# Editing an antibody Fv against a bacterial recombinase domain

The target is a bacterial resolvase/invertase-type recombinase catalytic domain-containing protein.

Target sequence: MNIGYARVSTSGQDLELQRQLLTQSGCARIFEEKISGAKMERPELMRLLDHLRPGDVVVVSRLDRLARSTIDLLSIAEQLNRLGAGLQSLSEPWLSFSEDDRTI

Starting Fv (numbered sequentially per chain; H: marks heavy-chain residues, L: light-chain residues, and no prefix the target): VH: EVQLVESGGGLVQPGGSLRLSCVASGLTISSFAMSWVRQAPGKGLEWVSAIIQFSSKAYYSDSVKGRFTISRDSSMNTLYLQMDSLRVEDTAVYFCARHDVLIDSSLGGSSLYIDYWGQGTLVTVSS VL: QSVVTQPPSVSAAPGQKVTISCSGGSFNIGSGSVSWYQQLPGTAPKLLIYDNSKRPSGIPDRFSGSKSGTSATLDITGLQTGDEADYYCGTFDKSVPRWVFGGGTKLTVL

Co-folded model of the target and the binder:
């Protein structure tokens, strides 16, 4: 199942565009946050991660919507991999992976 | 410290095959996108192939697609390049390269780049 | 042939400034970031600049990069004879989607 994640800061960003892109990519459910980049907590991301099942793919419009830093990206990606879930970014094809790509 | 060490280069006839290896230290190869990059004598860098983190998903330049296969063995922490149907034009030093990404949530965006290179292994395709 | 172009050579005297250009299109430099690689004679390339203008640890600030539109530049000030090398820009091309290098620029210090 494709599960979208969208995030905006307190200003200058538009959840509607992210929602449209994620819907067009076939996301059955979209978790949304309005939270500044300075905040540590991501309750909707945590809820998303708690609902993942093997074979699910987390979809974001850009990786900087998901991860706060390179270290944060590695941590999230390793967690997705351990859960048997994939990651798809609509903007960064080389940083996306899924169950179908995990042969041998 | 990250270290990438290539091996498996040598002399081979046109139409032959070779398998290159790149052993990584200081990283798990499954966690990063990895590339092969080649350089023919006196020529520039040419990107050849990449394999994506946590997957077997691979990309190839048009010059090698259908002839070369990139793979990795996570248990051996080793990246491979199987080269089949070799041509004289494949003569080059082959480098193993690690891609990394910069994420900055305050400024937005992501940036892909190569942060580490191996020393290379020479492949010569000649009669 | 590369879809990202660089001048084949540049030269300048010690102590001078040199600028190396890297020209591409909307699906590579125009939509992404540029990194620069230095290859000293007989050695492997090494990262010089990433994310258009950032220097990894150990790269002196006389190396600087910038990007505007579909073009990027590498500037080297205070030129030294040890800077004689080949310089490559690299970027991701979203249209194919593949990594691509510029054709390379040989720097001669006269």
């Amino acid at each position: 199942m494709n599960i979208g994640y969208a995030r905006v800061s307190t200003s200058g960003q538009d959840l509607e565009l992210q929602r449209q892109l994620l819907t067009q990519s076939g996301c059955a459910r979209i978790f949304e946050e309005k939270i500044s980049g300075a905040k540590m907590e991501r309750p909707e991301l945590m809820r998303l991660l708690d609902h993942l099942r093997p074979g699910d793919v987390v979809v974001v419009s850009r990786l900087d919507r998901l991860a706060r830093s390179t270290i944060d990206l590695l941590s999230i990606a390793e967690q997705l991999n351990r859960l048997g879930a994939g990651l798809q970014s609509l903007s960064e094809p080389w940083l996306s992976f899924s169950e179908d790509d995990r042969t041998i | 410290e990250v270290q990438l060490v290539e091996s498996g280069g040598g002399l081979v006839q046109p139409g032959g095959s070779l398998r290159l290896s790149c052993v990584a230290s200081g990283l798990t190869i499954s966690s990063f996108a990895m590339s092969w990059v080649r350089q023919a004598p006196g020529k520039g860098l040419e990107w050849v192939s990449a394999i994506i983190q946590f997957s077997s998903k691979a990309y190839y330049s048009d010059s090698v697609k259908g002839r070369f296969t990139i793979s990795r063995d996570s248990s051996m922490n080793t990246l491979y390049l199987q080269m089949d149907s070799l041509r004289v034009e494949d003569t080059a030093v082959y480098f193993c390269a690690r891609h990394d990404v910069l994420i900055d949530s305050s400024l937005g965006g992501s940036s892909l780049y190569i942060d580490y290179w191996g020393q290379g292994t020479l492949v010569t395709v000649s009669s | 042939q590369s879809v990202v172009t660089q001048p084949p050579s540049v030269s300048a005297a010690p102590g001078q400034k040199v600028t190396i250009s890297c020209s591409g299109g909307s699906f590579n430099i125009g939509s992404g970031s540029v990194s620069w690689y230095q290859q000293l004679p007989g050695t492997a390339p090494k990262l010089l600049i990433y994310d258009n203008s950032k220097r990894p640890s150990g790269i002196p600030d006389r190396f600087s990069g910038s990007k505007s539109g579909t073009s990027a530049t590498l500037d080297i000030t205070g030129l030294q004879t040890g800077d004689e090398a080949d310089y490559y820009c690299g970027t991701f091309d979203k249209s194919v989607p593949r990594w691509v290098f510029g054709g390379g620029t040989k720097l001669t210090v006269l």

Every structure and every effect on binding described here comes from computation, not experiment.

## Candidate 1: H:S35V + H:S55H

In the starting design, the first baseline, H:Ser35 of CDR-H1 grazed Trp94, and H:Ser55 of CDR-H2 lay against Asp101. For this variant, the predicted strength of binding shrank sharply. The complex could not be modelled with confidence. Both serines had given way to larger side chains, so crowding was possible at either site.

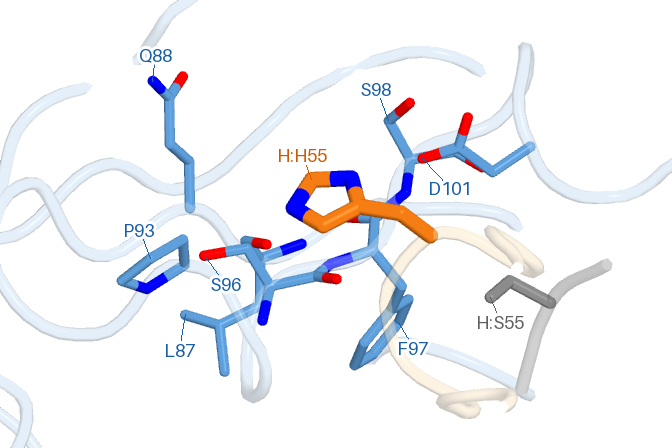
H:S55H overlaid on the baseline pose near Ser96, Phe97 and Asp101, with the old side chain gray, the new one orange and target residues blue. Here and below, any dashes link polar atoms that lie close in one sampled model; some don't hold up in repeat predictions, and the text doesn't count them.

## Candidate 2: H:F54D + H:S110E

H:Phe54 of CDR-H2 rested on Ala77, Glu78, Asn81 and Phe97, while H:Ser110 of CDR-H3 hydrogen-bonded to Glu92. On this prediction, the pair would make binding much weaker. No reliable pose emerged. Each edit put a carboxylate where the baseline faced a target glutamate, suggesting repulsion, and the aromatic surface at H:54 was gone too.

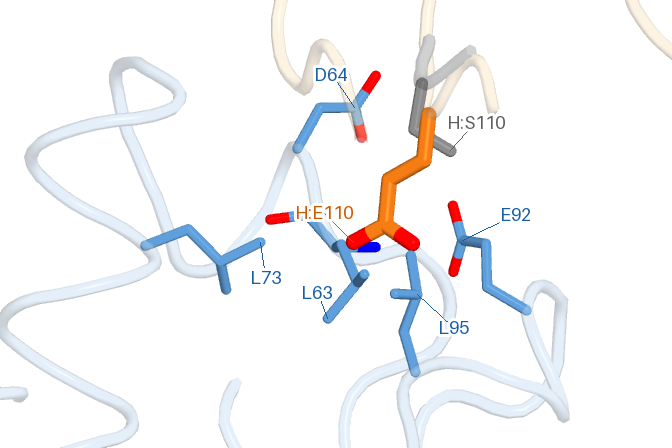
H:S110E overlaid on the baseline pose near Asp64, Glu92 and Leu95.

## Candidate 3: H:Y59N + H:S110E

H:Tyr59 of CDR-H2 lay against Trp94, and H:Ser110 was the partner of Glu92. Predicted affinity fell far below the baseline. The binding mode was again uncertain. The recurring glutamate was a natural suspect, but the small, polar asparagine could also have left Trp94 poorly covered.

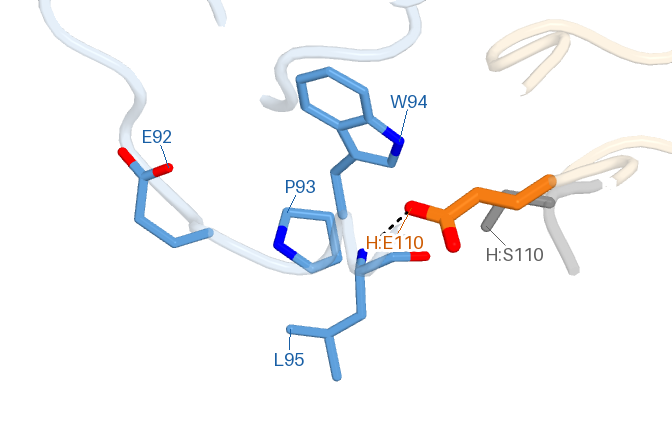
H:S110E with Glu92, Pro93, Trp94 and Leu95.

## Candidate 4: H:V101T + H:I103S

In CDR-H3, H:Val101 touched Leu95, and H:Ile103 nestled among Asp64, Ala67, Ser69, Thr70 and Leu73. Both hydrogen-bonded to Thr70 through their backbones. The edits appeared highly detrimental to predicted binding. With no trustworthy pose to inspect, I could only infer that hydroxyl groups were poor substitutes for hydrocarbon beside these leucines.

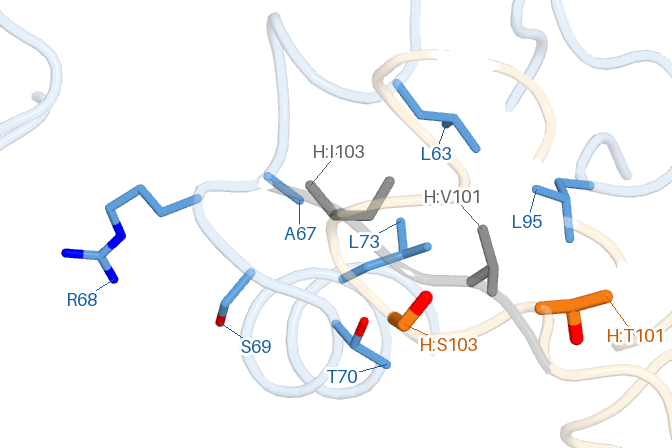
H:V101T + H:I103S overlaid on the baseline pose near Thr70, Leu73 and Leu95.

## Candidate 5: H:A50D + H:L102G

H:Ala50 of CDR-H2 sat against Trp94, and H:Leu102 of CDR-H3 only brushed Thr70. With these edits, binding was expected to be far poorer. The Fv found no convincing placement. Burying a charge against the indole would probably be costly, and glycine may also have loosened the loop.

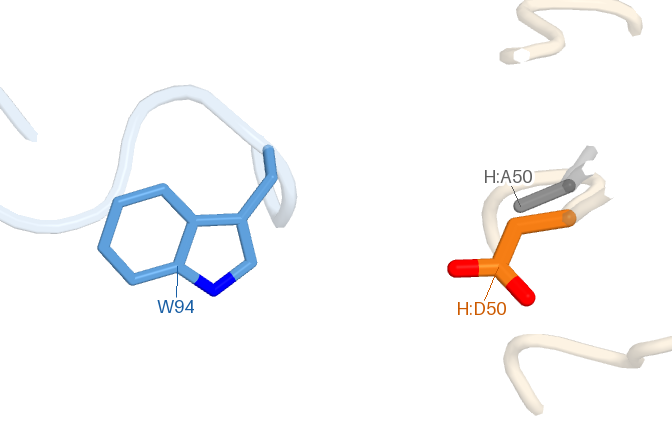
H:A50D with Trp94.

## Candidate 6: H:I52L + H:D100N

H:Ile52 of CDR-H2 contacted Trp94, while H:Asp100 of CDR-H3 had only a glancing contact with Thr70. For this variant, the predicted strength of binding grew, and it became the baseline.

Both new residues kept their predecessors' contacts, and neighbouring H:Gln53 gained a hydrogen bond to the Trp94 backbone. Leucine's different branching may have settled CDR-H2, or removing a negative charge may have suited a site with several acidic residues. The two contributions could not be separated.

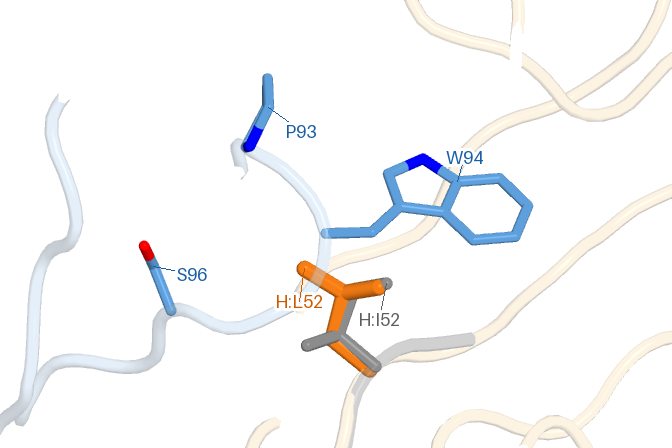
H:I52L with Pro93, Trp94 and Ser96.

## Candidate 7: H:S110T + L:F92Y

H:Ser110 still bonded to Glu92, and L:Phe92 of CDR-L3 leaned on Pro93 and Trp94. On this prediction, the pair would make binding weaker.

H:Thr110 preserved the Glu92 bond. L:Tyr92 stayed on Trp94 and hydrogen-bonded to its backbone, but both it and L:Pro97 lost Pro93. H:Leu112 moved from Trp94 to Leu95, and H:Ile103 lost its packing against Thr70. New hydrogen bonds, including one from H:Gln53 to the Leu95 backbone, apparently did not repay the disturbed packing.

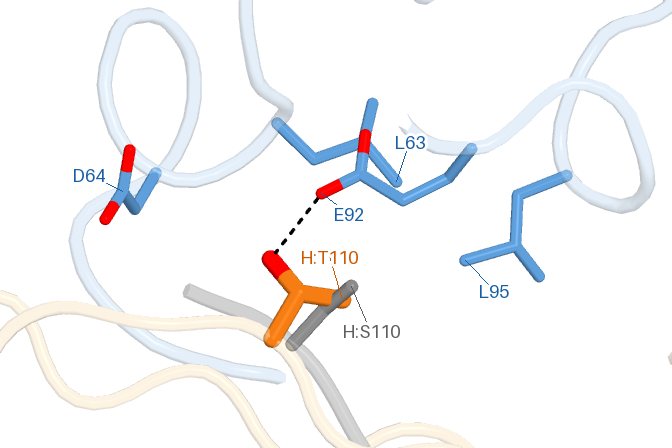
H:S110T with Leu63, Asp64, Glu92 and Leu95.

## Candidate 8: H:I103G + H:G108A

In this baseline, H:Ile103 fitted among Leu63, Asp64, Arg68, Ser69, Thr70 and Leu73. H:Gly108, further along CDR-H3, skimmed Arg62 and Asp64. Predicted affinity dropped steeply. No dependable complex was obtained. As in candidate 4, losing the well-embedded isoleucine was a plausible cause, although alanine could also have strained a conformation that needed glycine.

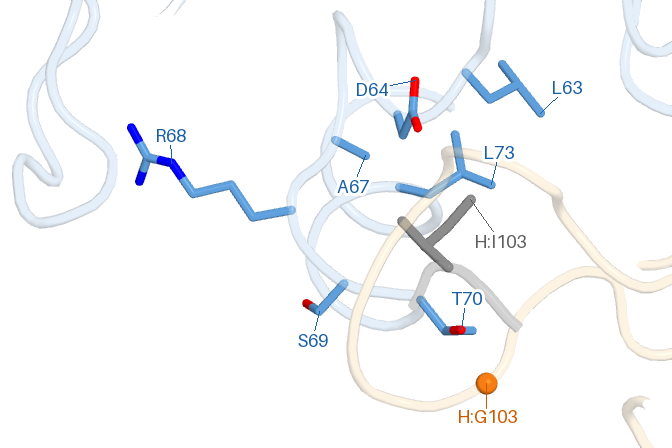
H:I103G overlaid on the baseline pose near Leu63, Asp64, Thr70 and Leu73.

## Candidate 9: H:Y59R + H:S110R

These edits replaced the H:Tyr59 ring beside Trp94 and the H:Ser110 hydroxyl beside Glu92. They appeared very harmful to predicted binding. The pose was unresolved. Arginine might have been expected to pair with Glu92, but glutamate, threonine and arginine at H:110 had now all featured in weaker predictions. That hinted at limited room, though each had come with a second edit.

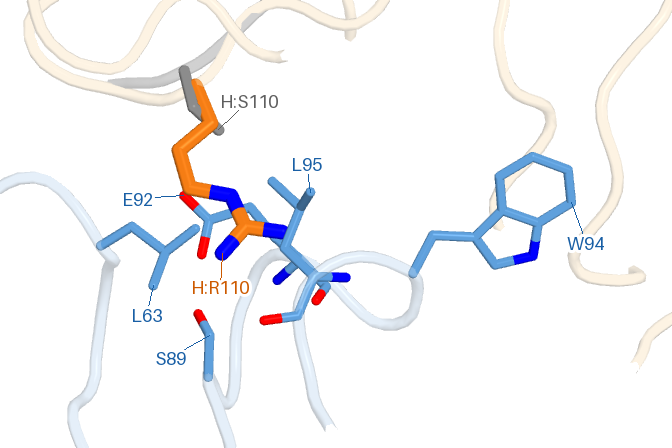
H:S110R overlaid on the baseline pose near Leu63, Glu92 and Trp94.

## Candidate 10: H:G108N + H:L112D

H:Gly108 lay just within reach of Arg62 and Asp64, and H:Leu112 of CDR-H3 pressed against Trp94. With these edits, binding was likely to be much poorer in the model. No credible arrangement emerged. As in candidate 5, an aspartate had replaced a nonpolar neighbour of Trp94, probably an unfavorable exchange, but the lost glycine may have mattered too.

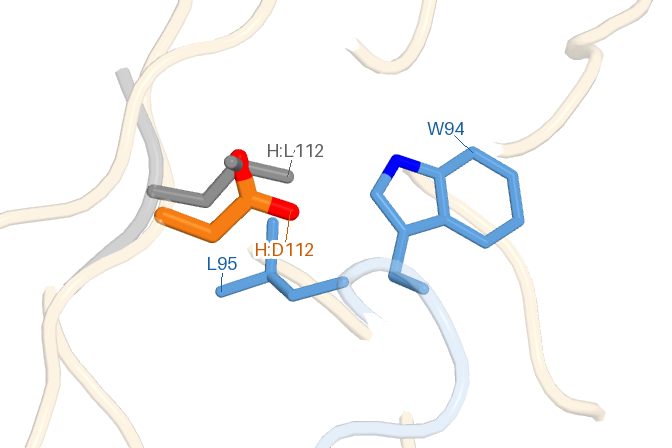
H:L112D with Trp94 and Leu95.

## Candidate 11: H:A50V + H:I103G

H:Ala50 bordered Trp94, and H:Ile103 occupied its niche by Leu63, Thr70 and Leu73. For this variant, the predicted strength of binding shrank greatly. The pose was too uncertain to interpret. Every truncation of H:Ile103 had gone this way despite different accompanying edits, which strengthened the case for it as an anchor. Whether valine fitted at H:50 remained open.

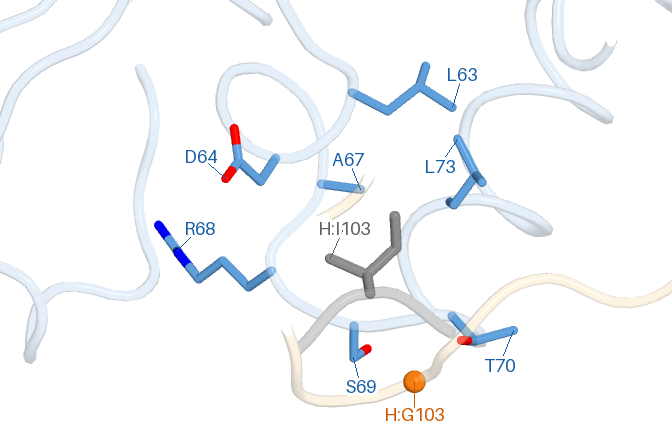
H:I103G overlaid on the baseline pose near Leu63, Arg68, Thr70 and Leu73.

## Candidate 12: H:F32I + H:S55K

H:Phe32 of CDR-H1 contacted Leu74, and H:Ser55 adjoined Asp101. On this prediction, the pair would weaken binding.

H:Ile32 touched Leu95 instead. H:Lys55 lay along Phe97 and Asp101 and hydrogen-bonded to the Ser96 backbone, but made no salt bridge. H:Gln53 lost its bond to Trp94. The missing Leu74 contact or a larger residue disturbing CDR-H2 could have outweighed the gains.

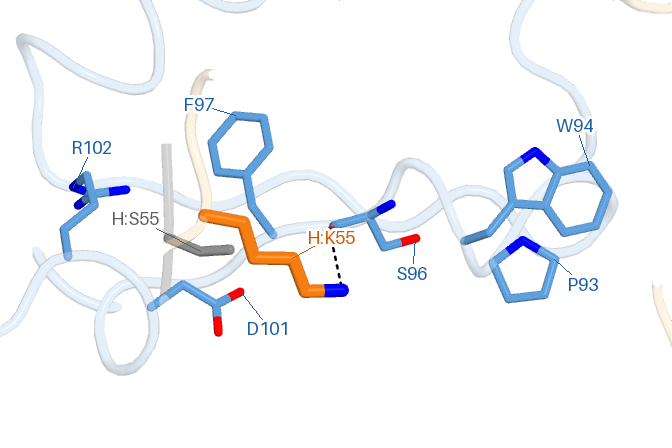
H:S55K with Ser96, Phe97 and Asp101.

## Candidate 13: L:K94E + L:W99A

In CDR-L3, L:Lys94 lightly touched Ser91, and L:Trp99 lay against the target's Trp94. Predicted affinity diminished relative to the baseline.

L:Glu94 only skirted the stretch from Ser91 to Trp94, and L:Ala99 scarcely reached Trp94. Despite some new contacts nearby, H:Tyr59 lost Trp94, and L:Phe92 and L:Pro97 lost Pro93. Removing the large ring probably opened a wall of the pocket around Trp94, and the new negative charge near Glu92 may have added to the cost.

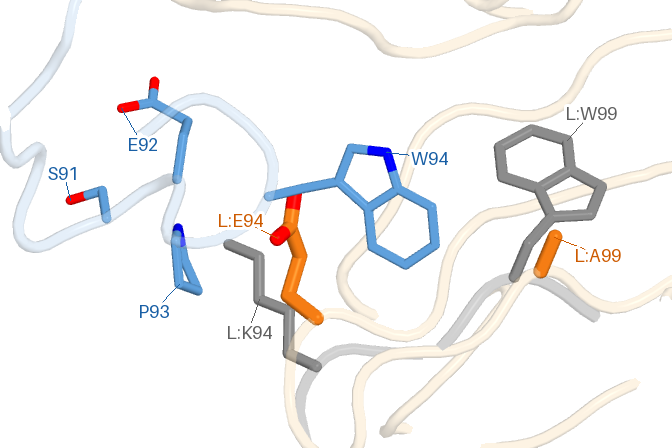
L:K94E + L:W99A with Ser91, Glu92, Pro93 and Trp94.

## Candidate 14: H:Y59K + L:P97I

H:Tyr59 flanked Trp94, while L:Pro97 of CDR-L3 touched Pro93 and made a backbone hydrogen bond to Trp94. The edits appeared strongly detrimental to predicted binding.

The pose shifted. H:Lys59 left Trp94 for Phe97 and a salt bridge with Asp101, while L:Ile97 kept Pro93 but lost the hydrogen bond. The H:Gln53 bond to Trp94 also went, as did the contacts of H:Phe54 with Asn81 and H:Ser55 with Asp101. A salt bridge seemed poor compensation for loosening the hold on Trp94.

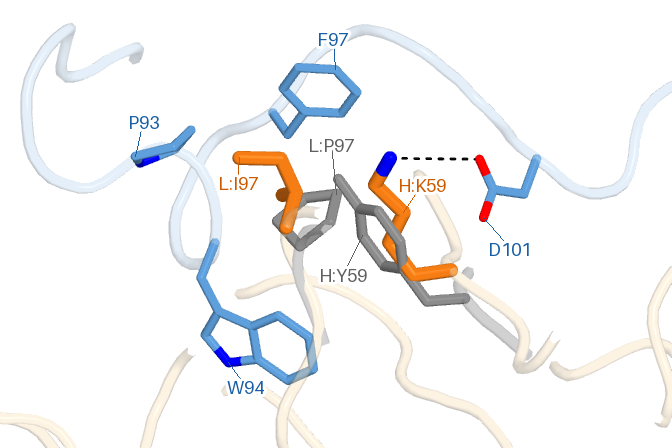
H:Y59K + L:P97I with Pro93, Trp94, Phe97 and Asp101.

## Candidate 15: H:Q53M + H:V101I

H:Gln53 bonded to the Trp94 backbone and touched Leu95. H:Val101 also touched Leu95, with its backbone bonded to Thr70. With these edits, binding was expected to be better, and the variant became the baseline.

H:Met53 gave up the glutamine's contacts and settled against Phe97, while H:Ile101 kept both of the valine's. Extra nonpolar surface probably suited this hydrophobic patch, consistent with the poor prediction for the more polar candidate 4. Neither edit could be credited alone, but the H:Gln53 hydrogen bond was evidently dispensable in this combination.

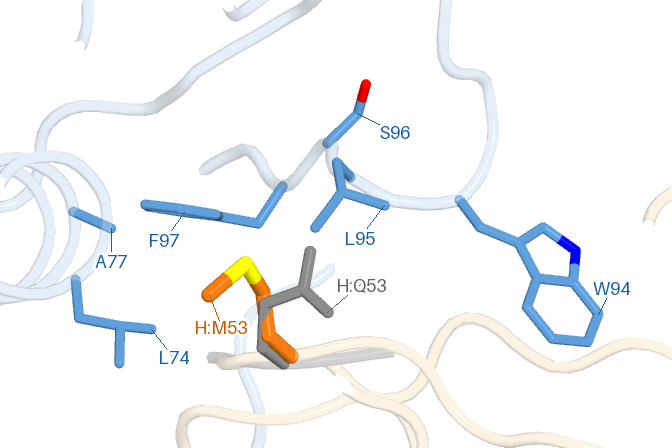
H:Q53M with Leu74, Trp94, Leu95 and Phe97.

## Candidate 16: H:S35Y + H:S56R

H:Ser35 sat at the fringe of Trp94, and H:Ser56 of CDR-H2 hydrogen-bonded to the Asp101 backbone. For this variant, the predicted strength of binding shrank substantially.

H:Tyr35 now pressed on Trp94. H:Arg56 kept the main-chain bond to Asp101, bonded to the Arg102 backbone and extended along Thr103 and Ile104. However, H:His99 moved from Trp94 to Leu95, and H:Ile103 traded its packing against Arg68 and Thr70 for Ala67. Bulk at H:35, also present in candidate 1, may have crowded the pocket and displaced CDR-H3.

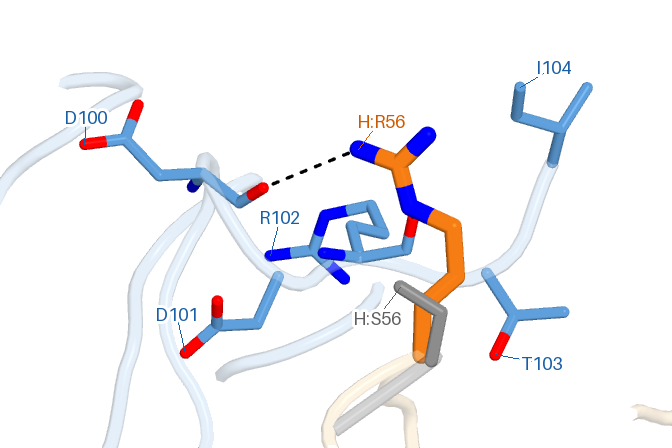
H:S56R with Asp101, Arg102, Thr103 and Ile104.

## The best design and what the target wants

Candidate 15 was the best overall, carrying H:I52L + H:Q53M + H:D100N + H:V101I. It was predicted to bind far better than the start, with moderate confidence in the modelled interface.

Final Fv: VH: EVQLVESGGGLVQPGGSLRLSCVASGLTISSFAMSWVRQAPGKGLEWVSAILMFSSKAYYSDSVKGRFTISRDSSMNTLYLQMDSLRVEDTAVYFCARHNILIDSSLGGSSLYIDYWGQGTLVTVSS VL: QSVVTQPPSVSAAPGQKVTISCSGGSFNIGSGSVSWYQQLPGTAPKLLIYDNSKRPSGIPDRFSGSKSGTSATLDITGLQTGDEADYYCGTFDKSVPRWVFGGGTKLTVL

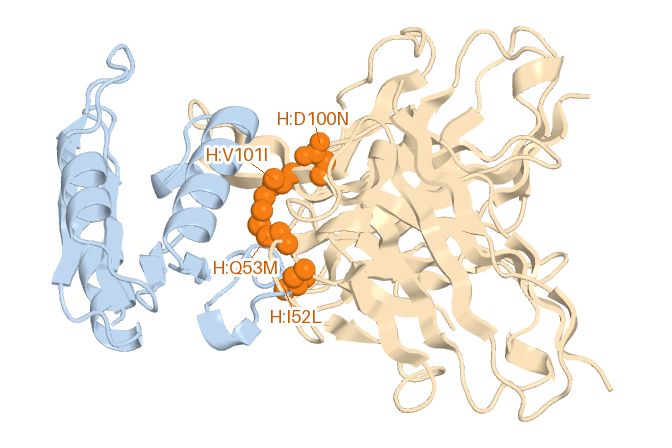
The final complex, with the target pale blue, the binder pale orange and side chains that differ from the start as orange spheres.

The predictions favored a snug, largely nonpolar enclosure for Trp94, built from H:Trp47, H:Ala50, H:Leu52, H:Tyr59, H:His99, H:Leu112, L:Phe92, L:Pro97 and L:Trp99. Beyond it, they favored hydrophobic side chains: H:Ile103 by Leu63 and Leu73, H:Ile101 on Leu95, H:Met53 and H:Phe54 on Phe97, and H:Phe32 on Leu74. Small residues supplied polar links, with H:Ser56 bonded to Asp101, H:Ser105 to Arg68, H:Gly109 to Asp64 and H:Ser110 to Glu92.

Because edits always came in pairs, the positional preferences remained inferences. The predictions argued against truncating H:Ile103, removing aromatic rings or introducing charge around Trp94, placing carboxylates opposite target glutamates, and enlarging H:Ser35, H:Ser55, H:Gly108 or H:Ser110. They favored modest changes that preserved the existing packing over new hydrogen bonds or salt bridges gained at its expense.